The target is acylphosphatase from a Leptospiraceae bacterium.

Target sequence: MQRIKYTVHGRVQGVGFRAYVQRNARQIGVRGYVRNRSDGTVECMAAGTAEQQAQLLACLRQGPPVSMVRNVEQQTTTYEPDDSFDIT

Starting antibody Fv, each chain numbered sequentially: VH: EVQLVESGGGVVQPGGSLRLSCAASGFTLSSYEMSWIRQAPGKGLEWVSGIFSGDDFTYYRDSVKGRFTISRDNSRKTLYLQMNSLRAEDTAVYYCARLGFASVSDPESAYWGQGTTVTVSS VL: DIVMTQTPLSLPVTPGEPASISCRSNQDSPGLIRFMFVEWYLQKPGQSPRLLIYKTSNRASGVPDRFSGSGAGTDFTLRISRVEAEDVGVYYCMQTMHVPLTFGQGTKVDIK

All structures and changes in binding described here are computed predictions, not measurements.

## Design 1: Heavy position 103

Changing heavy Ser103 to Gln reduces predicted binding. The serine, in CDR-H3, hydrogen-bonds to target Asp83, whereas the longer glutamine only brushes Asp83 and Ser84. Heavy Val104 picks up contacts with both, but light Met97 loses its backbone hydrogen bond to target Asn24. A short hydroxyl side chain probably suits the spacing better, and the starting design remains the incumbent.

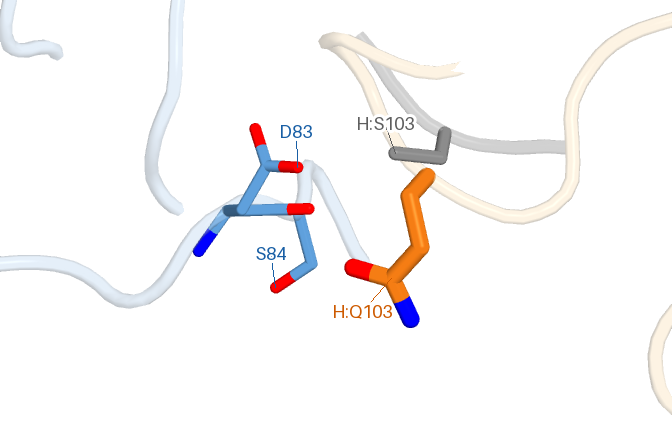
Heavy Ser103 to Gln near target Asp83 and Ser84, with the old side chain gray, the new one orange and target residues blue. Each close-up shows one of several predicted models, with close polar atoms joined by dashes; the text follows the consensus of the predictions, so the two can differ.

## Design 2: Heavy 53 and 99, light 34

Together, heavy Ser53 to Ala, heavy Leu99 to Gly and light Arg34 to Asp give a large predicted loss. Only Ser53, in CDR-H2, has a steady contact beforehand, a hydrogen bond to target Gln22 that an alanine side chain cannot make. The new complex cannot be modelled reliably, so the cause stays open.

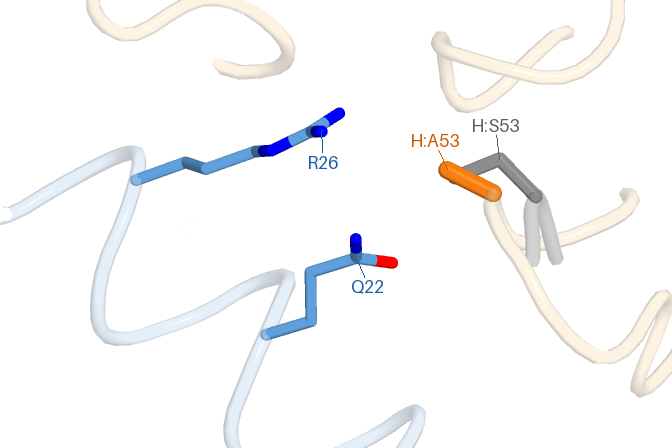
Heavy Ser53 to Ala beside target Gln22 and Arg26.

## Design 3: Heavy position 33

With heavy Glu33 changed to Ile, predicted binding is far weaker. This CDR-H1 glutamate forms a salt bridge with target Arg23. No trustworthy structure emerges for the variant, but a hydrophobic side chain cannot balance the arginine's charge, which suggests that the pairing is an important anchor.

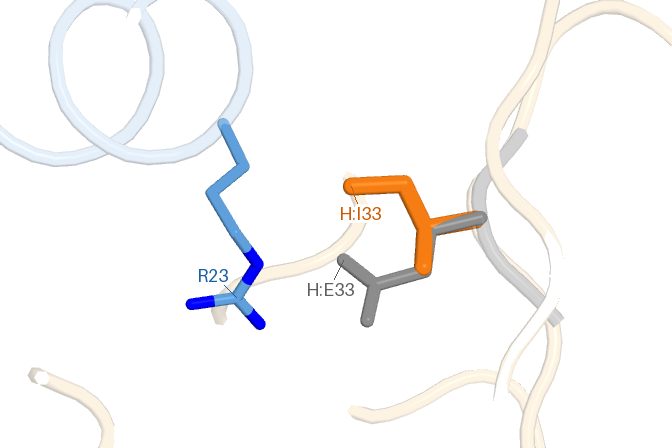
Heavy Glu33 to Ile near target Arg23, with the variant laid onto the earlier pose.

## Design 4: Light 35, 37 and 96

Light Phe35 to Arg, Phe37 to Tyr and Thr96 to Ser make a much poorer predicted binder. In the incumbent's CDR-L1, Phe35 rests against target Gln55 and Cys59, and Phe37 against target Gln27 and Ile28. Adding charge and polarity may disturb this packing, but the variant's placement is uncertain and the three effects are mixed.

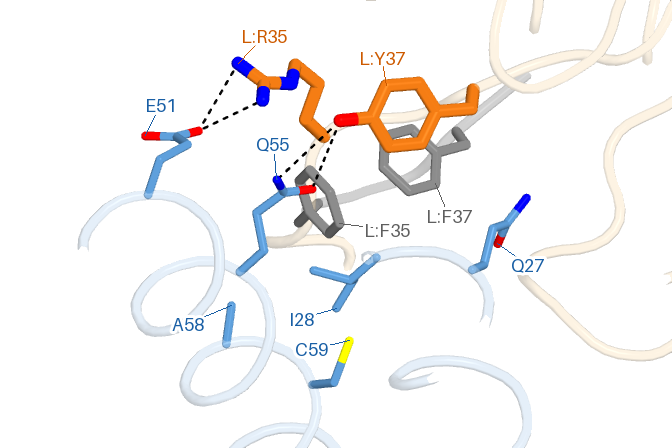
Light Phe35 to Arg and Phe37 to Tyr, with target Gln27, Ile28, Gln55 and Cys59.

## Design 5: Light position 96

On its own, light Thr96 to Ser is predicted to bind worse than the incumbent. Both residues at this CDR-L3 site make backbone hydrogen bonds with target Arg23 and Gln27 and a further hydrogen bond to Gln27. Light Arg34 even gains a contact with target Gln62. The contacts therefore do not explain the loss, though threonine's extra methyl group might help shape the loop.

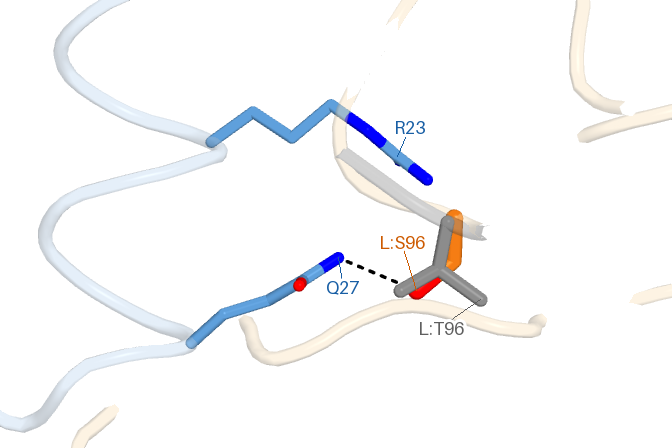
Light Thr96 to Ser next to target Arg23 and Gln27.

## Design 6: Light position 97

Predicted binding is sharply reduced by changing light Met97 to Tyr. The methionine, in CDR-L3, lies against target Asn24 and makes a backbone hydrogen bond with it. A rigid ring may fit poorly where a flexible chain sits, although there is no dependable model of the variant to show this.

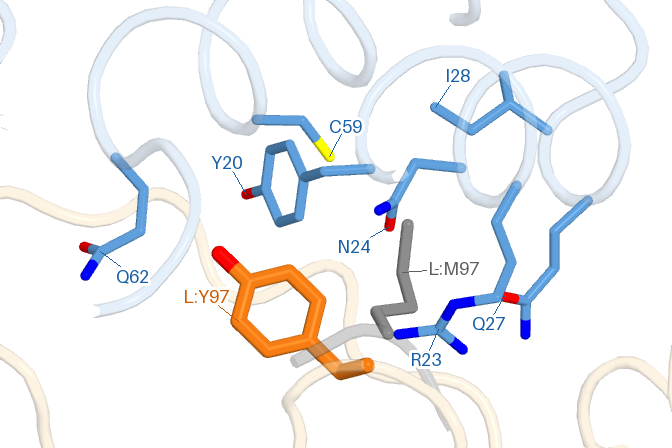
Light Met97 to Tyr among target Tyr20, Asn24, Ile28 and Cys59.

## Design 7: Heavy position 101

Changing heavy Phe101 to Tyr improves predicted binding. This CDR-H3 ring keeps its contact with target Gln27 and trades target Arg26 for Arg23 on the same helix. The added hydroxyl plausibly suits such polar surroundings, though no new hydrogen bond appears to account for the gain. This design becomes the incumbent.

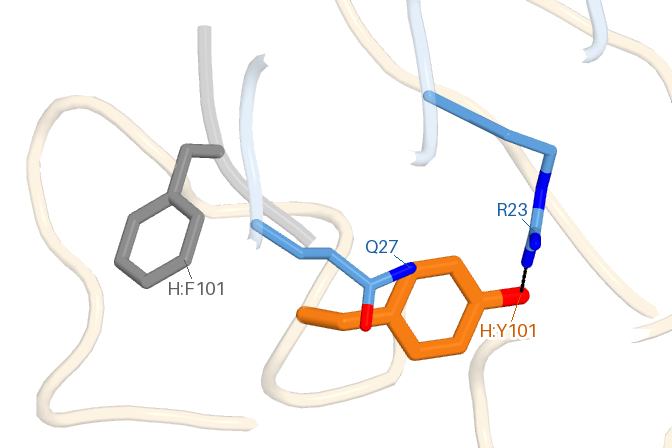
Heavy Phe101 to Tyr near target Arg23 and Gln27, with the old binder laid onto the new pose.

## Design 8: Heavy 53, light 37 and 96

Combining heavy Ser53 to Ala, light Phe37 to Leu and light Thr96 to Lys gives a predicted loss. The alanine, like the incumbent's serine, only grazes target Gln22. The leucine keeps target Gln27 but loses Ile28, while the lysine lies against Gln27 without hydrogen-bonding to it and makes a backbone hydrogen bond with target Arg23. Heavy Tyr101 and Ala102 gain backbone hydrogen bonds with target Arg26, but these apparently do not compensate.

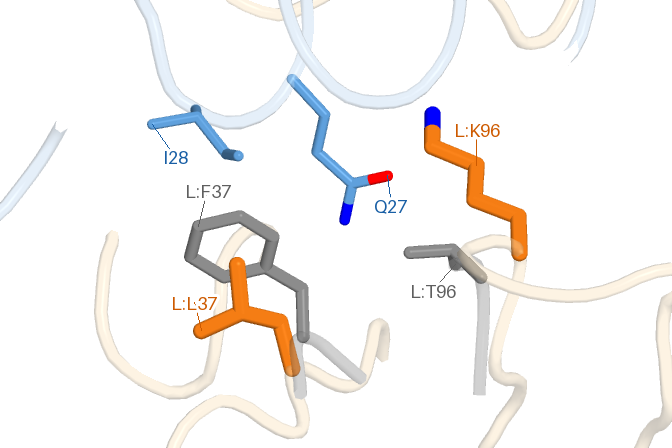
Light Thr96 to Lys and Phe37 to Leu, with target Gln27 and Ile28.

## Design 9: Heavy 59 and 101, light 101

Predicted binding is weaker after heavy Tyr59 to Lys, heavy Tyr101 to Trp and light Leu101 to Asn. The lysine gives up faint contacts with target Gly16 and Tyr20, and the tryptophan retains target Gln27 but not Arg23, which now hydrogen-bonds to the new asparagine. The whole binder shifts, gaining backbone hydrogen bonds with target Arg26 and losing the one between light Met97 and target Asn24. No single change can be blamed.

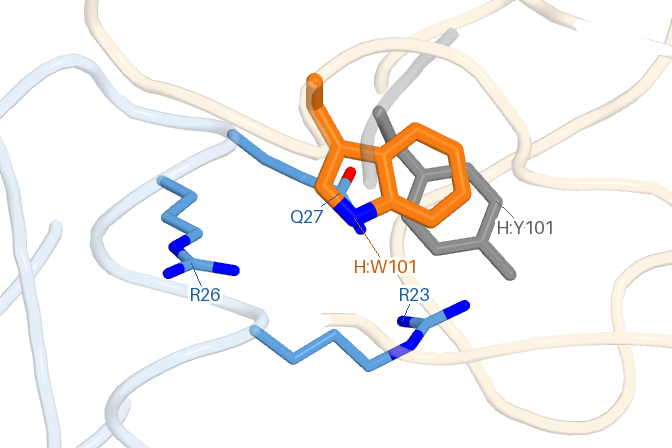
Heavy Tyr101 to Trp near target Arg23, Arg26 and Gln27, with the old binder laid onto the new pose.

## Design 10: Light position 99

Light Val99 to Leu leaves predicted binding essentially unchanged. The longer CDR-L3 side chain settles against target Pro65, which valine scarcely reaches, while heavy Tyr101 loses its packing against target Arg23. The two effects may cancel, and the incumbent keeps its valine.

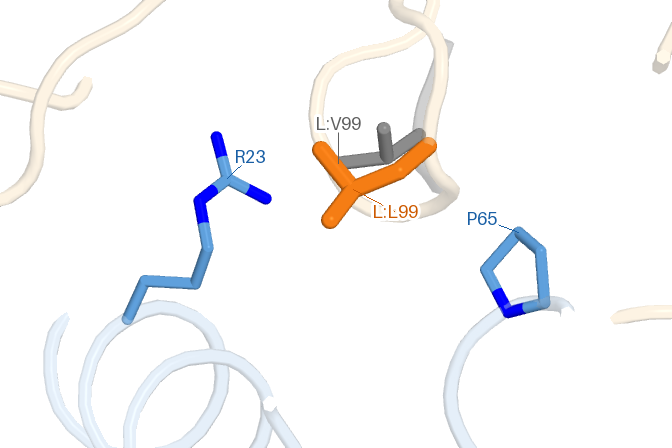
Light Val99 to Leu beside target Arg23 and Pro65.

## Design 11: Light position 96 revisited

Changing light Thr96 to Tyr brings a large predicted loss. Threonine hydrogen-bonds to target Gln27, whereas tyrosine carries its hydroxyl much farther out, and its complex cannot be placed with confidence. Since the smaller serine also falls short, the site seems to favor threonine's particular shape.

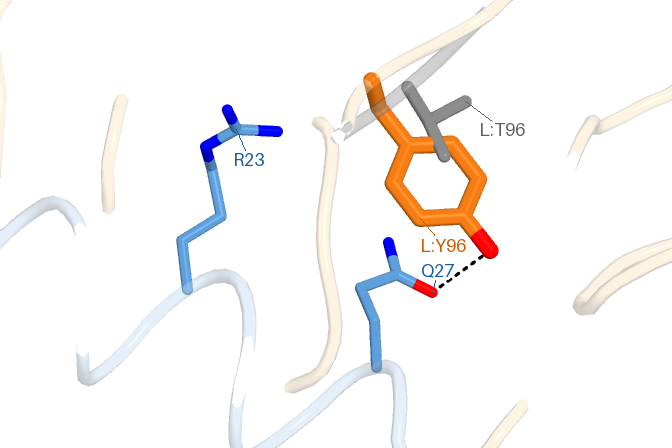
Light Thr96 to Tyr with target Arg23 and Gln27.

## Design 12: Heavy 104, light 35 and 98

A design with heavy Val104 to Glu, light Phe35 to Ser and light His98 to Phe is predicted to bind far worse. In the incumbent, Val104 just reaches target Arg26, Phe35 leans on target Gln55, and His98 skims target Tyr20 and Gln62. Removing a ring or adding an acid could be costly, but no reliable structure distinguishes the possibilities.

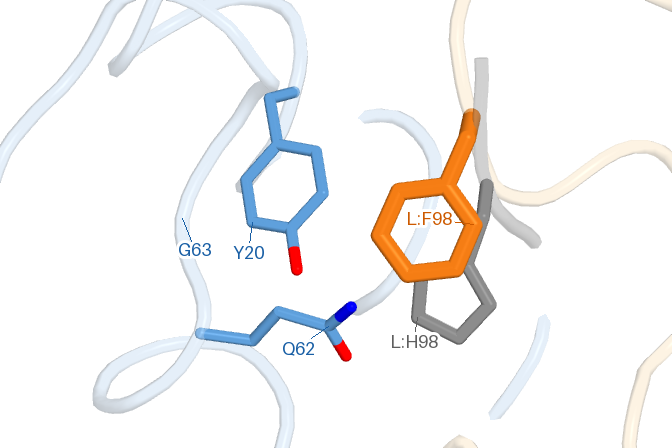
Light His98 to Phe near target Tyr20, Gln62 and Gly63.

## Design 13: Light position 32

Predicted binding is about the same when light Leu32 is changed to Tyr. The CDR-L1 leucine contacts target Arg61, while the tyrosine finds no lasting partner. That contact therefore appears to contribute little. The change is not carried forward.

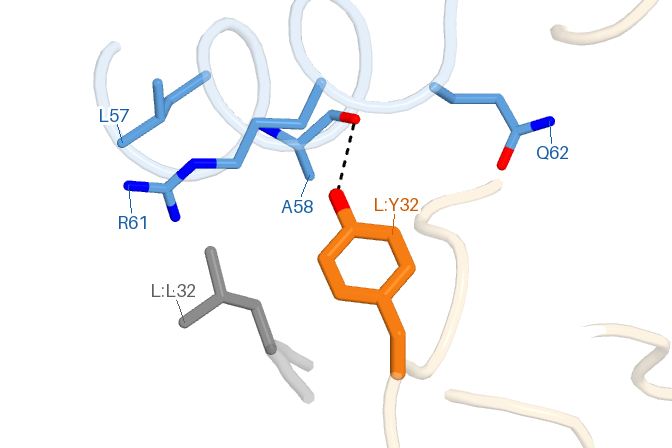
Light Leu32 to Tyr near target Ala58, Arg61 and Gln62, with the old binder laid onto the new pose.

## Design 14: Heavy 57, 59 and 104

Heavy Phe57 to Leu, Tyr59 to Lys and Val104 to Arg greatly reduce predicted binding. Of the original residues, Phe57 in CDR-H2 has the firmest contact, covering target Val15 and Gly16. A flat ring may suit the backbone that glycine leaves exposed. However, the design also adds two positive charges and has no well-defined pose, so the cause is unresolved.

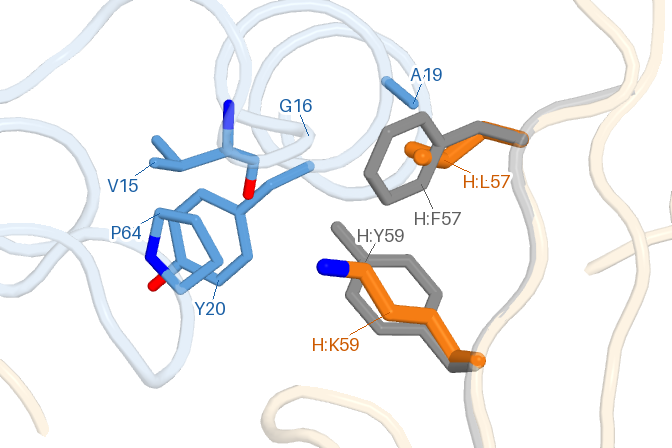
Heavy Phe57 to Leu and Tyr59 to Lys near target Val15, Gly16 and Tyr20, with the variant laid onto the earlier pose.

## Design 15: Light position 97 revisited

Light Met97 to Tyr, now alongside heavy Tyr101, again makes a much poorer predicted binder. This time the complex can be modelled. The ring meets target Asn24 and Cys59, and the backbone hydrogen bond moves from target Asn24 to Arg23. Light Leu32 and Phe35 also gain packing. Added contacts need not mean a better fit, and the repeated loss suggests that this ring is awkward to accommodate.

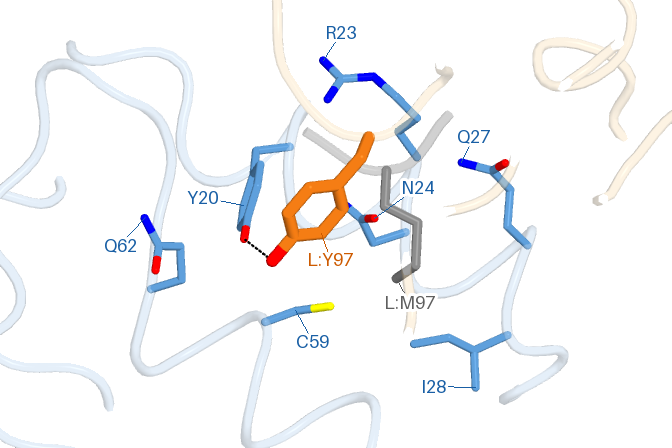
Light Met97 to Tyr with target Arg23, Asn24 and Cys59.

## Design 16: Heavy 52 and 57, light 37

Predicted binding is much weaker with heavy Phe52 to Leu, heavy Phe57 to Glu and light Phe37 to Trp. The leucine preserves contact with target Ala19, and the tryptophan adds target Asn24 and Cys59 to the old ring's partners. The glutamate, however, abandons target Val15 and Gly16. Losing heavy Phe57 is a plausible cause shared with Design 14, though neither design isolates it.

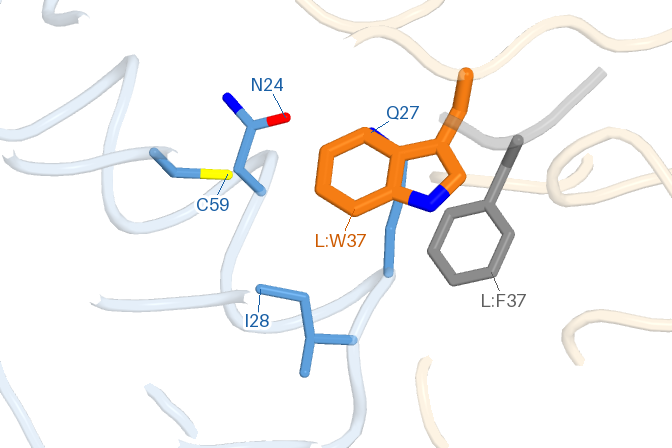
Light Phe37 to Trp among target Asn24, Gln27, Ile28 and Cys59.

## Design 17: Heavy 101, light 37 and 98

Together, heavy Tyr101 to Arg, light Phe37 to Arg and light His98 to Phe give a predicted gain. Heavy Arg101 exchanges ring packing for a hydrogen bond to the backbone of target Arg26. Light Arg37 loses target Ile28 but stays against Gln27 and hydrogen-bonds to both Asn24 and Gln27. Light Phe98 sits against target Tyr20 and Gln62, which histidine only skims. Elsewhere, heavy Ser31 and Ser103 gain hydrogen bonds with target Arg26 and Asp83, respectively.

Long hydrogen-bond donors seem to suit the helix's amide and carbonyl groups, but the credit belongs to the set. Light Phe98, after all, also appears in Design 12. All three changes are kept.

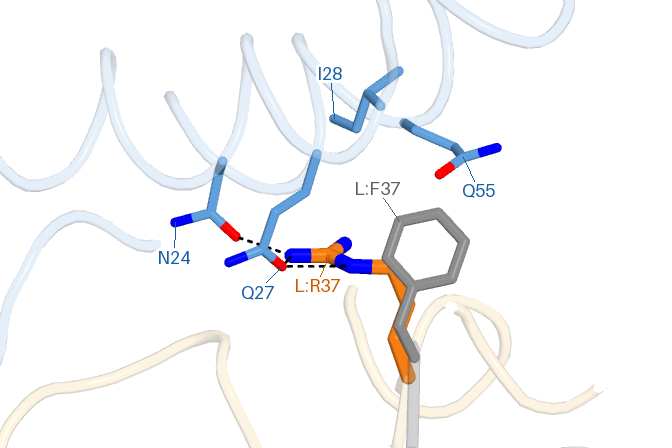
Light Phe37 to Arg with target Asn24, Gln27, Ile28 and Gln55.

## What the target favors

Design 17 is the best overall, with a confidently modelled interface and far stronger predicted binding than the start. Its net changes are heavy Phe101 to Arg, light Phe37 to Arg and light His98 to Phe.

Final sequence: VH: EVQLVESGGGVVQPGGSLRLSCAASGFTLSSYEMSWIRQAPGKGLEWVSGIFSGDDFTYYRDSVKGRFTISRDNSRKTLYLQMNSLRAEDTAVYYCARLGRASVSDPESAYWGQGTTVTVSS VL: DIVMTQTPLSLPVTPGEPASISCRSNQDSPGLIRFMRVEWYLQKPGQSPRLLIYKTSNRASGVPDRFSGSGAGTDFTLRISRVEAEDVGVYYCMQTMFVPLTFGQGTKVDIK

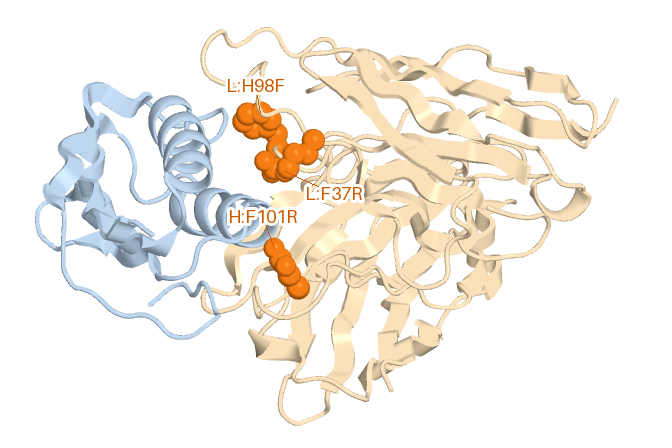
The whole final complex, with the target pale blue, the binder pale orange and side chains that differ from the start as orange spheres.

The predictions favor polar partners along the target helix bearing Arg23, Asn24, Arg26 and Gln27. Single changes support an acid at heavy 33, threonine at light 96 and flexible methionine over tyrosine at light 97. The arginines at heavy 101 and light 37 are supported only in combination with light Phe98. Facing target Asp83, heavy 103 favors the short donor serine over glutamine.

Around this polar center, the best model places aromatic rings: heavy Phe52 and Phe57 over target Ala19 and its surroundings, light Phe35 by target Gln55, and light Phe98 against target Tyr20 and Gln62. The predictions argue against breaking the salt bridge to target Arg23 or putting tyrosine at light 96 or 97. Less directly, they also disfavor replacing the rings at heavy 57 and light 35, since every combination that does so is predicted to bind far worse.